Designing a minibinder against UPF0434 protein Sthe_1322

The target was the bacterial UPF0434 protein Sthe_1322.

Target sequence: MESSGAKPISDDLLEILACPLCKTAVRLEGDRLVCDTCGRRYRIEDGIPIMLIDEAELPEGGPKA

Starting binder sequence: PSKKERKRKALAILYNTLYAALPGVEGVEPQQEPTEEDMQKLVNLAAKDPELKKKAKKVFDLLGDKLKKYADGDEEFDKMVEKNKKILEA

Backbone model:
Amino acid sequence: MESSGAKPISDDLLEILACPLCKTAVRLEGDRLVCDTCGRRYRIEDGIPIMLIDEAELPEGGPKA
Amino acid sequence: PSKKERKRKALAILYNTLYAALPGVEGVEPQQEPTEEDMQKLVNLAAKDPELKKKAKKVFDLLGDKLKKYADGDEEFDKMVEKNKKILEA
């Protein structure tokens, strides 16, 4: 049985998370939660997803939407 | 950051995480500085639908204690988290 290494958040939490702007699922990429709809990247600090639109990292060249 | 700012950010994170996790709710929107009244409205909406209630409970169960620590033991925040866990448990 495979066990992922030290993930920054649990799979249970990741499964229910969505982009607060787009309400579409986010995916875990390294230590960021990424919305493929708008391209925003949300930080994770001490197991807390920082799901704040104003604090999200924007992709190079600005938001896609 | 001051205790007041930590409480505000903790509330904002919890609110927006909950908002985003609840498909199909109406009359609410993402907010960068939600009030406890805004949070209560969102929790009450989630409690009306068994599936949304499950998701909301997971958010509080998985993040509630972490955010209590982030808010640095703010009494009002702690009470709000525990109150809403009870609502979502019932």

All structures and changes in binding described here were predicted by computer, and none was measured in a laboratory.

The first design made the charge reversal Lys55Glu in the binder's third helix, where the lysine only grazed the target's Ile16. Predicted affinity was essentially unchanged. The glutamate grazed Ile16 too, suggesting that charge mattered little at so marginal a contact. The starting binder remained the current lead.

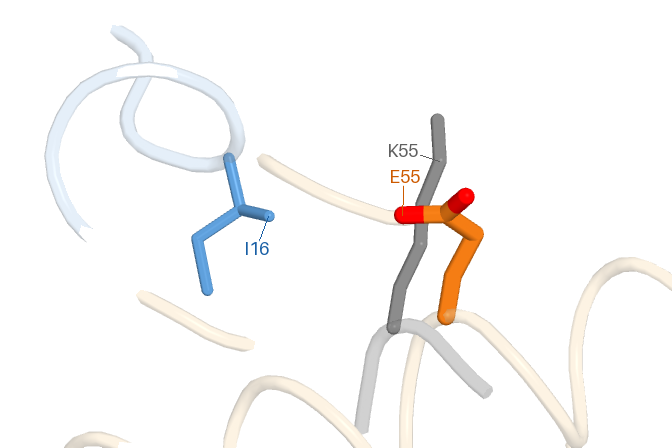
Lys55Glu beside the target's Ile16, with the old side chain in gray, the new one in orange and target residues in blue. These views use one predicted model apiece and draw its polar contacts as dashes; only those that persist from model to model count as bonds in the text.

The second design combined Lys9Arg/Gln32Lys/Lys55Arg. Lys9, in the first helix, lay against the target's Leu52 and formed a salt bridge with its Glu55; Gln32, in a loop, touched target Asp54; and Lys55 brushed target Ile16. Predicted affinity increased, and all three changes entered the current lead. Arg9 kept the bridge but left Leu52, Lys32 added a bridge to Asp54, and Arg55 settled against Ile16. The binder's Thr17 also gained a hydrogen bond to the backbone of target Pro49 and a contact with Met51. Pairing a lysine with an acid plausibly helped, though no single change could be credited.

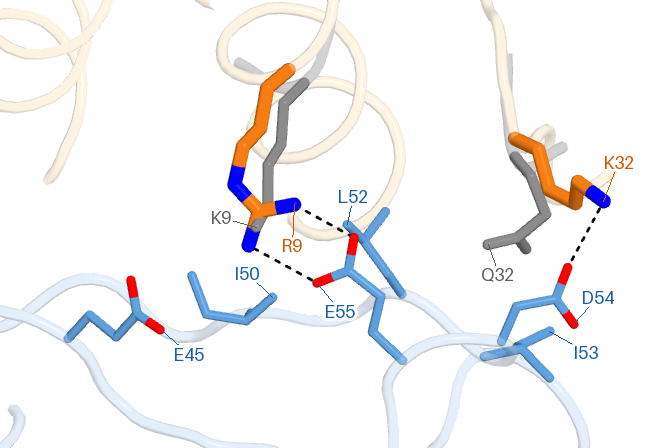
Lys9Arg and Gln32Lys, with target residues including Leu52, Asp54 and Glu55.

Next came Arg9Gln/Pro30Leu/Leu67Met. Arg9 paired with the target's Glu55, the loop residue Pro30 rested on its Ile53, and Leu67 in the third helix met its Ile48. This design was expected to be a weaker binder and was dropped. Leu30 reached target Pro20 as well as Ile53, and Met67 stayed on Ile48, but Gln9 offered Glu55 only a hydrogen bond. Losing the charge pair may have contributed, as may the loss of binder contacts with target Met51 and Leu52.

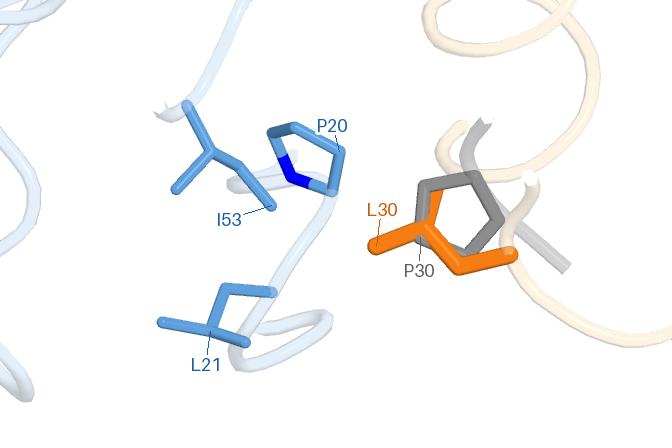
Pro30Leu, with the target's Pro20, Leu21 and Ile53.

Tyr19Phe/Ala20Phe/Pro23Arg altered the end of the first helix and the following loop. Tyr19 touched the target's Pro20; Ala20 sat against its Pro20 and Met51 and shared a backbone hydrogen bond with its Ala18; and Pro23 also contacted Ala18. Predicted affinity decreased, so the current lead stood. The binder shifted on the target: Phe19 moved to Lys23, Phe20 lay among Ile16, Leu17, Ala18 and Lys23, and Arg23 found no steady partner. The backbone bond at position 20 disappeared. A large ring probably could not fit where alanine had allowed a close approach.

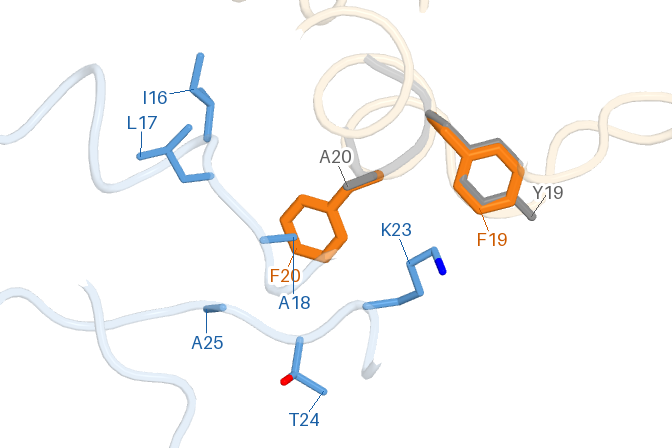
Ala20Phe and Tyr19Phe, with the old binder laid onto the new pose near the target's Ile16, Leu17, Ala18 and Lys23.

Pro23Gly was then tried alone, replacing the loop proline that rested on the target's Ala18. The result was expected to be a weaker binder and was not kept. Glycine left Ala18 and only skimmed target Lys23, while the binder's Thr17 lost its hold on target Pro49 and Met51. Proline restricts a backbone and glycine frees it, so the proline may have both supplied a nonpolar contact and steadied the neighboring helix.

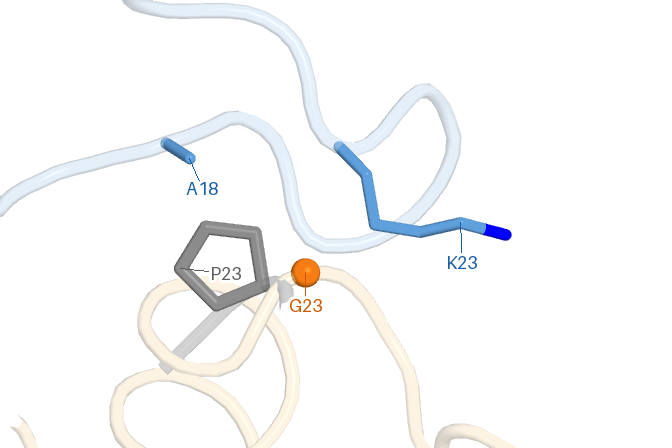
Pro23Gly, with the target's Ala18 and Lys23.

In Arg9Leu/Ala21Glu/Arg55Ile, the changes fell on the arginine bridging to the target's Glu55 and on two residues touching its Ile16, Ala21 in the first helix and Arg55 in the third. Predicted affinity decreased, and the changes were discarded. Leu9 hardly reached target Leu52, and Ile55 made no lasting contact. Glu21 kept Ile16 and hydrogen-bonded to the backbone of target Ala18, but this apparently did not offset the losses. Nonpolar replacements offer little if they cannot reach a nonpolar surface.

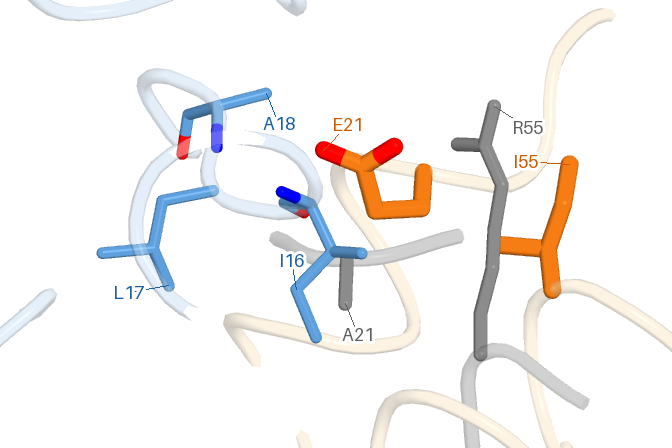
Ala21Glu and Arg55Ile, with the target's Ile16, Leu17 and Ala18.

The following design isolated Leu67Met, at the leucine lying against the target's Ile48. Predicted affinity held steady, and the current lead kept leucine. Methionine made the same contact, as suits a nonpolar side chain of similar size.

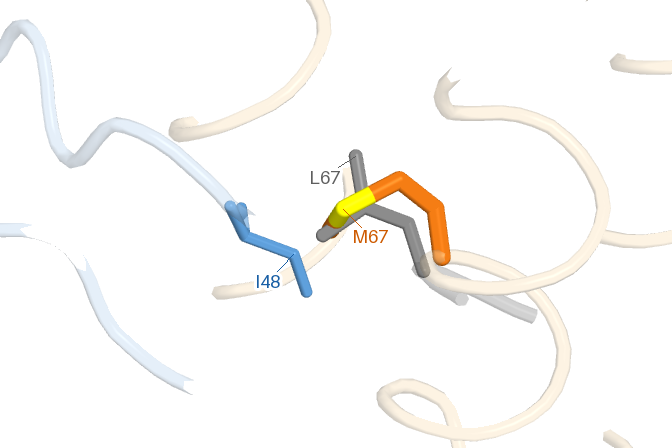
Leu67Met beside the target's Ile48.

Ala12Ile/Thr17Ile/Leu63Ile placed isoleucine at three helical positions. Ala12 scarcely reached the target's Leu52; Thr17 bonded to the backbone of its Pro49 and touched Met51; and Leu63 met its Leu13, Ile48 and Pro49. The design was expected to bind about as well as the current lead, which stayed in place. Ile12 made fuller contact with Leu52, Ile17 traded the hydrogen bond and Met51 for nonpolar contact with Pro49, and Ile63 let go of Pro49. Gains and losses may have cancelled.

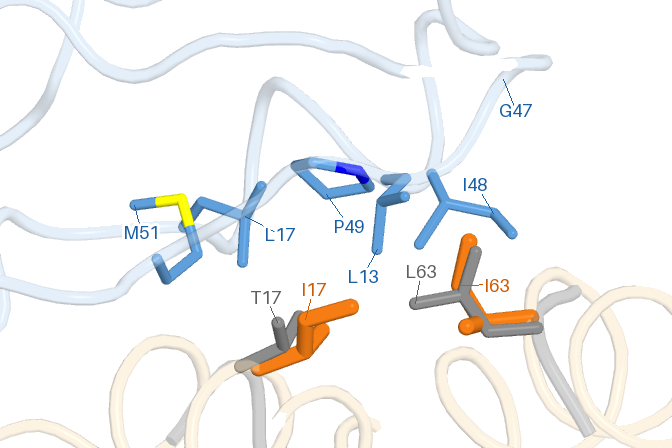
Leu63Ile and Thr17Ile, with target residues including Leu13, Ile48, Pro49 and Met51.

Ala21Val enlarged a first-helix residue in contact with the target's Ile16. There was no clear change in predicted affinity, and alanine was retained. Valine reached target Leu17 as well as Ile16, so the site seemed to have room for a little more bulk without rewarding it.

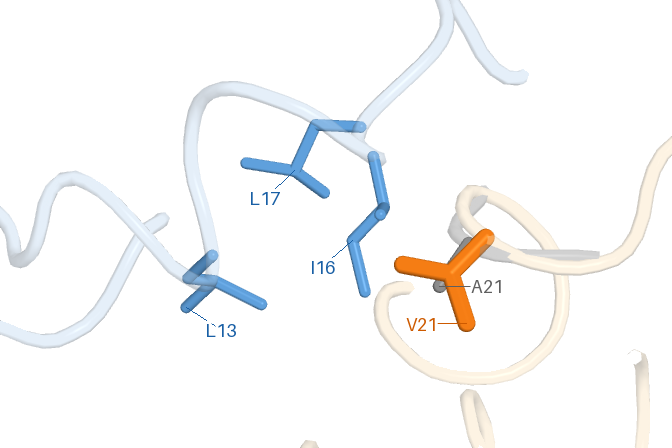
Ala21Val, with the target's Leu13, Ile16 and Leu17.

Tyr70Arg replaced a third-helix tyrosine that had no steady contact with the target. This design was expected to be a stronger binder and became the current lead. Arginine formed salt bridges with the target's Glu45 and Asp46 and lay against its Ile48. Because the change was made alone, the gain belonged to it. The likely reason was that arginine suited a mixed surface, with a positive tip for the acidic loop and a long stem for the isoleucine.

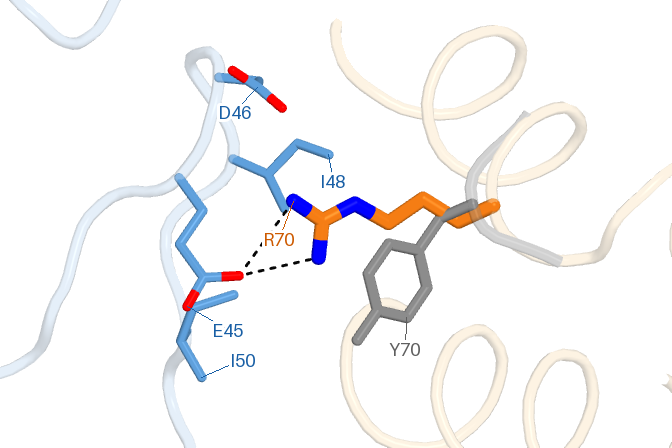
Tyr70Arg, with the target's Glu45, Asp46, Ile48 and Ile50.

Leu52Lys changed another third-helix residue without a regular partner on the target. Predicted affinity stayed about level, and the change was left out. The lysine found no partner either. The binder's Arg70 lost its bridge to target Asp46, and Arg55 lost a hydrogen bond it had been making to the backbone of target Ile16, suggesting that neither interaction was essential.

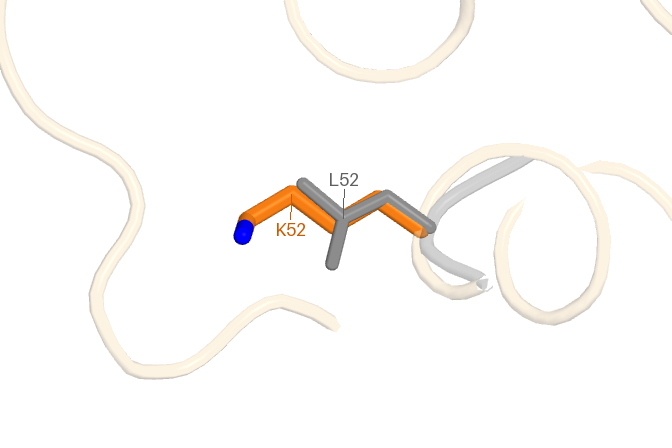
Leu52Lys, with no target residue close enough to be drawn.

The next design was Ala12Lys/Tyr19Ala/Lys66Tyr. Ala12 grazed the target's Leu52; Tyr19 touched its Pro20 and hydrogen-bonded to its Lys23; and Lys66, in the third helix, bonded to the backbone of its Asp46 and lay along Ile48. Predicted affinity decreased, leaving the current lead as it was. Lys12 gained contact with Leu52 and a bridge to target Asp54, but Ala19 lost touch with the target. Tyr66 touched Asp46 and Ile48 without the hydrogen bond, while binder residues 67 and 70 came away from Ile48. These losses probably outweighed the new charge pair.

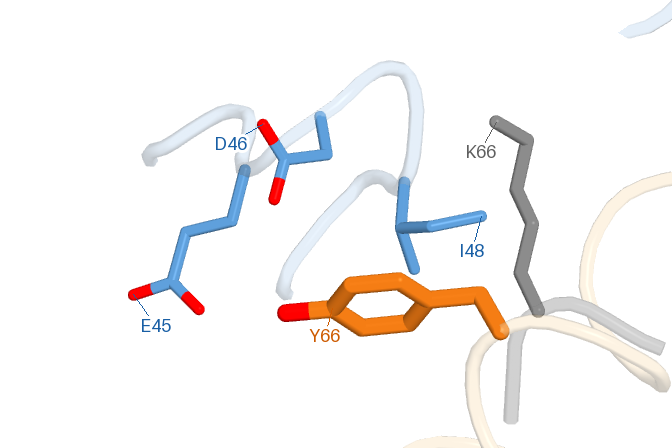
Lys66Tyr, with the target's Glu45, Asp46 and Ile48.

Arg55Leu/Leu67Phe/Arg70Ile made the third helix more hydrophobic. Arg55 touched the target's Ile16 and bonded to its backbone, Leu67 met target Ile48, and Arg70 engaged Glu45, Asp46 and Ile48. A weaker binder was predicted, and the design was set aside. Leu55 still touched Ile16, and Phe67 and Ile70 both touched Ile48, but the polar interactions of both arginines were gone. Given the earlier effect of Tyr70Arg alone, losing the salt bridges at position 70 was a likely cause.

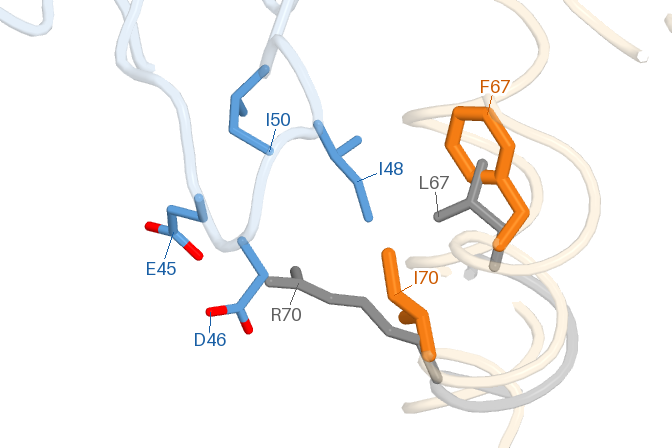
Arg70Ile and Leu67Phe, with the target's Glu45, Asp46, Ile48 and Ile50.

Asp72Gly removed a charged side chain from the loop after the third helix, where it had no lasting target contact. Predicted affinity was about the same, and aspartate was kept. Glycine made no contact either, consistent with a position outside the interface.

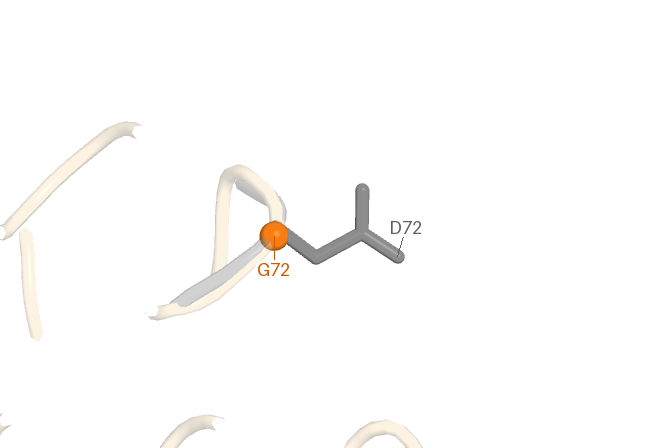
Asp72Gly, with no target residue near enough to appear.

Leu67Met/Glu89Asn/Ala90Ser joined a change at the leucine touching the target's Ile48 with changes at the binder's last two residues, neither of which held the target. Predicted affinity increased, and this design became the current lead. Met67 stayed on Ile48, Asn89 and Ser90 made no steady contacts, and the binder's Arg70 lost its bridge to target Asp46. The contacts did not explain the gain, and Leu67Met alone had made no clear difference in an earlier lead.

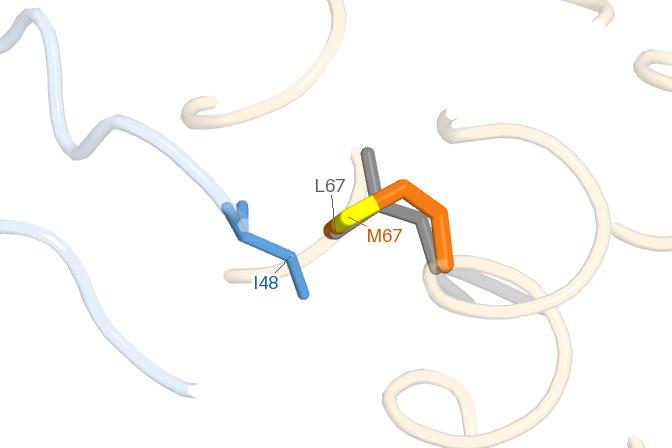
Leu67Met against the target's Ile48.

Tyr19Leu/Lys32Arg/Arg70Lys followed. Tyr19 lay against the target's Pro20 and Lys23 and hydrogen-bonded to the latter; Lys32 bridged to target Asp54; and Arg70 bridged to Glu45 while touching Ile48. The design was expected to be a weaker binder and was not adopted. Arg32 paired with both Asp54 and Glu55, but Leu19 lost contact with the target, and Lys70 kept Glu45 while leaving Ile48. Preserving charge was not enough here, perhaps because the tyrosine's reach and the arginine's nonpolar contact also mattered.

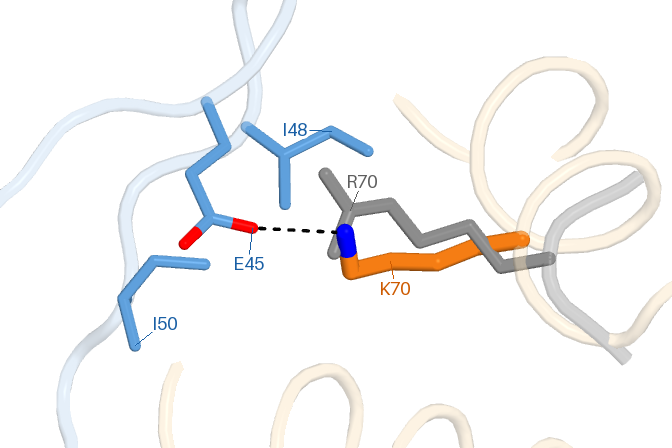
Arg70Lys, with the target's Glu45, Ile48 and Ile50.

Ile13Thr put a smaller, more polar residue where the first helix rested on the target's Ile50. Predicted affinity showed no clear change, and isoleucine stayed. Threonine only brushed target Ile48, Pro49 and Ile50, while the binder's Asn16 took up contact with target Met51 as Thr17 lost it. Close packing at position 13 therefore seemed dispensable.

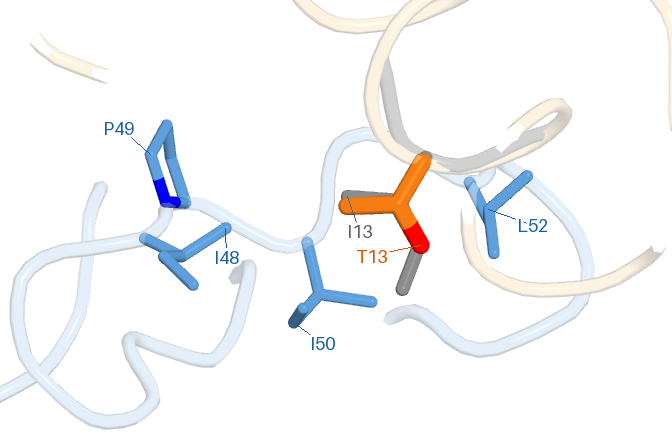
Ile13Thr, with the target's Ile48, Pro49, Ile50 and Leu52.

Ala20Val/Lys32Phe/Arg70Tyr changed three separate parts of the interface. Ala20 touched the target's Met51 and shared a backbone hydrogen bond with its Ala18, Lys32 bridged to target Asp54, and Arg70 engaged Glu45 and Ile48. Predicted affinity decreased sharply, and the current lead was retained. Val20 touched target Leu17, Ala18 and Pro20 but lost the backbone bond, Phe32 met Asp54 without a charge to pair with it, and Tyr70 made no steady contact. The binder's Thr17 and Pro23 also lost their partners. Crowding at position 20 and the missing salt bridges probably acted together.

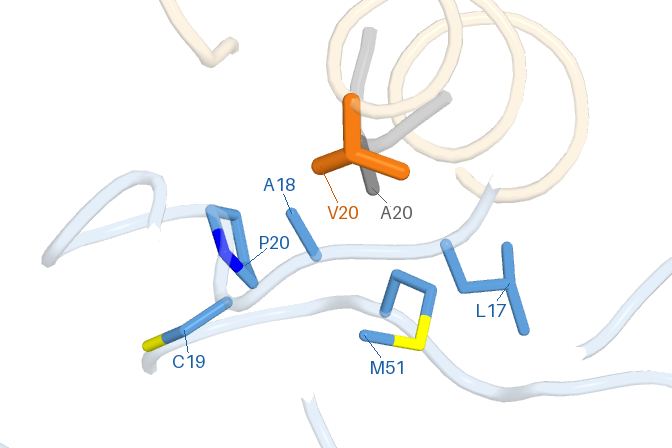
Ala20Val, with target residues including Leu17, Ala18, Pro20 and Met51.

The best design overall carried Lys9Arg/Gln32Lys/Lys55Arg/Leu67Met/Tyr70Arg/Glu89Asn/Ala90Ser. It was expected to be a much stronger binder than the starting sequence, and its interface was predicted with confidence.

Final binder sequence: PSKKERKRRALAILYNTLYAALPGVEGVEPQKEPTEEDMQKLVNLAAKDPELKKRAKKVFDLLGDKMKKRADGDEEFDKMVEKNKKILNS

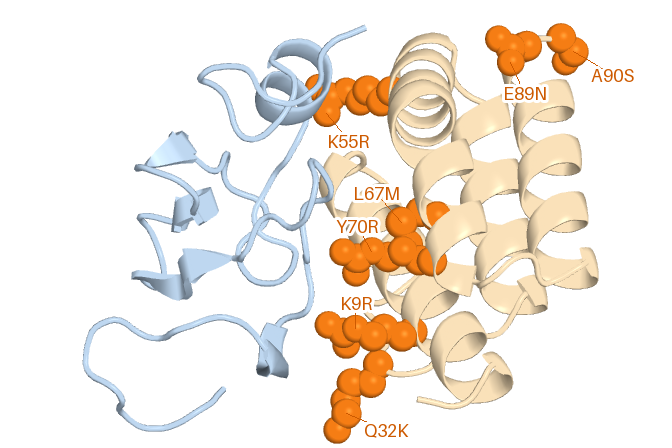
The whole final complex, with the target in pale blue, the binder in pale orange and the side chains that differ from the start as orange spheres.

For this target, the predictions favored a nonpolar core bordered by positive charges. The binder's Leu62, Leu63 and Met67 covered target Leu13, Ile48 and Pro49, while Ala21, Arg55 and Lys58 surrounded target Ile16. Similar nonpolar side chains were tolerated at binder positions 21 and 67. The clearest single gain came from arginine at 70, which reached target Glu45 and Ile48 alongside the binder's Lys66. Arg9 and Lys32 paired with target Glu55 and Asp54, although their evidence came only from combined changes.

Along the target loop from Ala18 to Lys23, the predictions favored a small alanine at binder position 20, a long, hydrogen-bonding tyrosine at 19 and proline at 23. They argued against glycine at 23 and, less directly, against bulk at 20, loss of the ring at 19 and uncharged residues at 9, 32 or 70.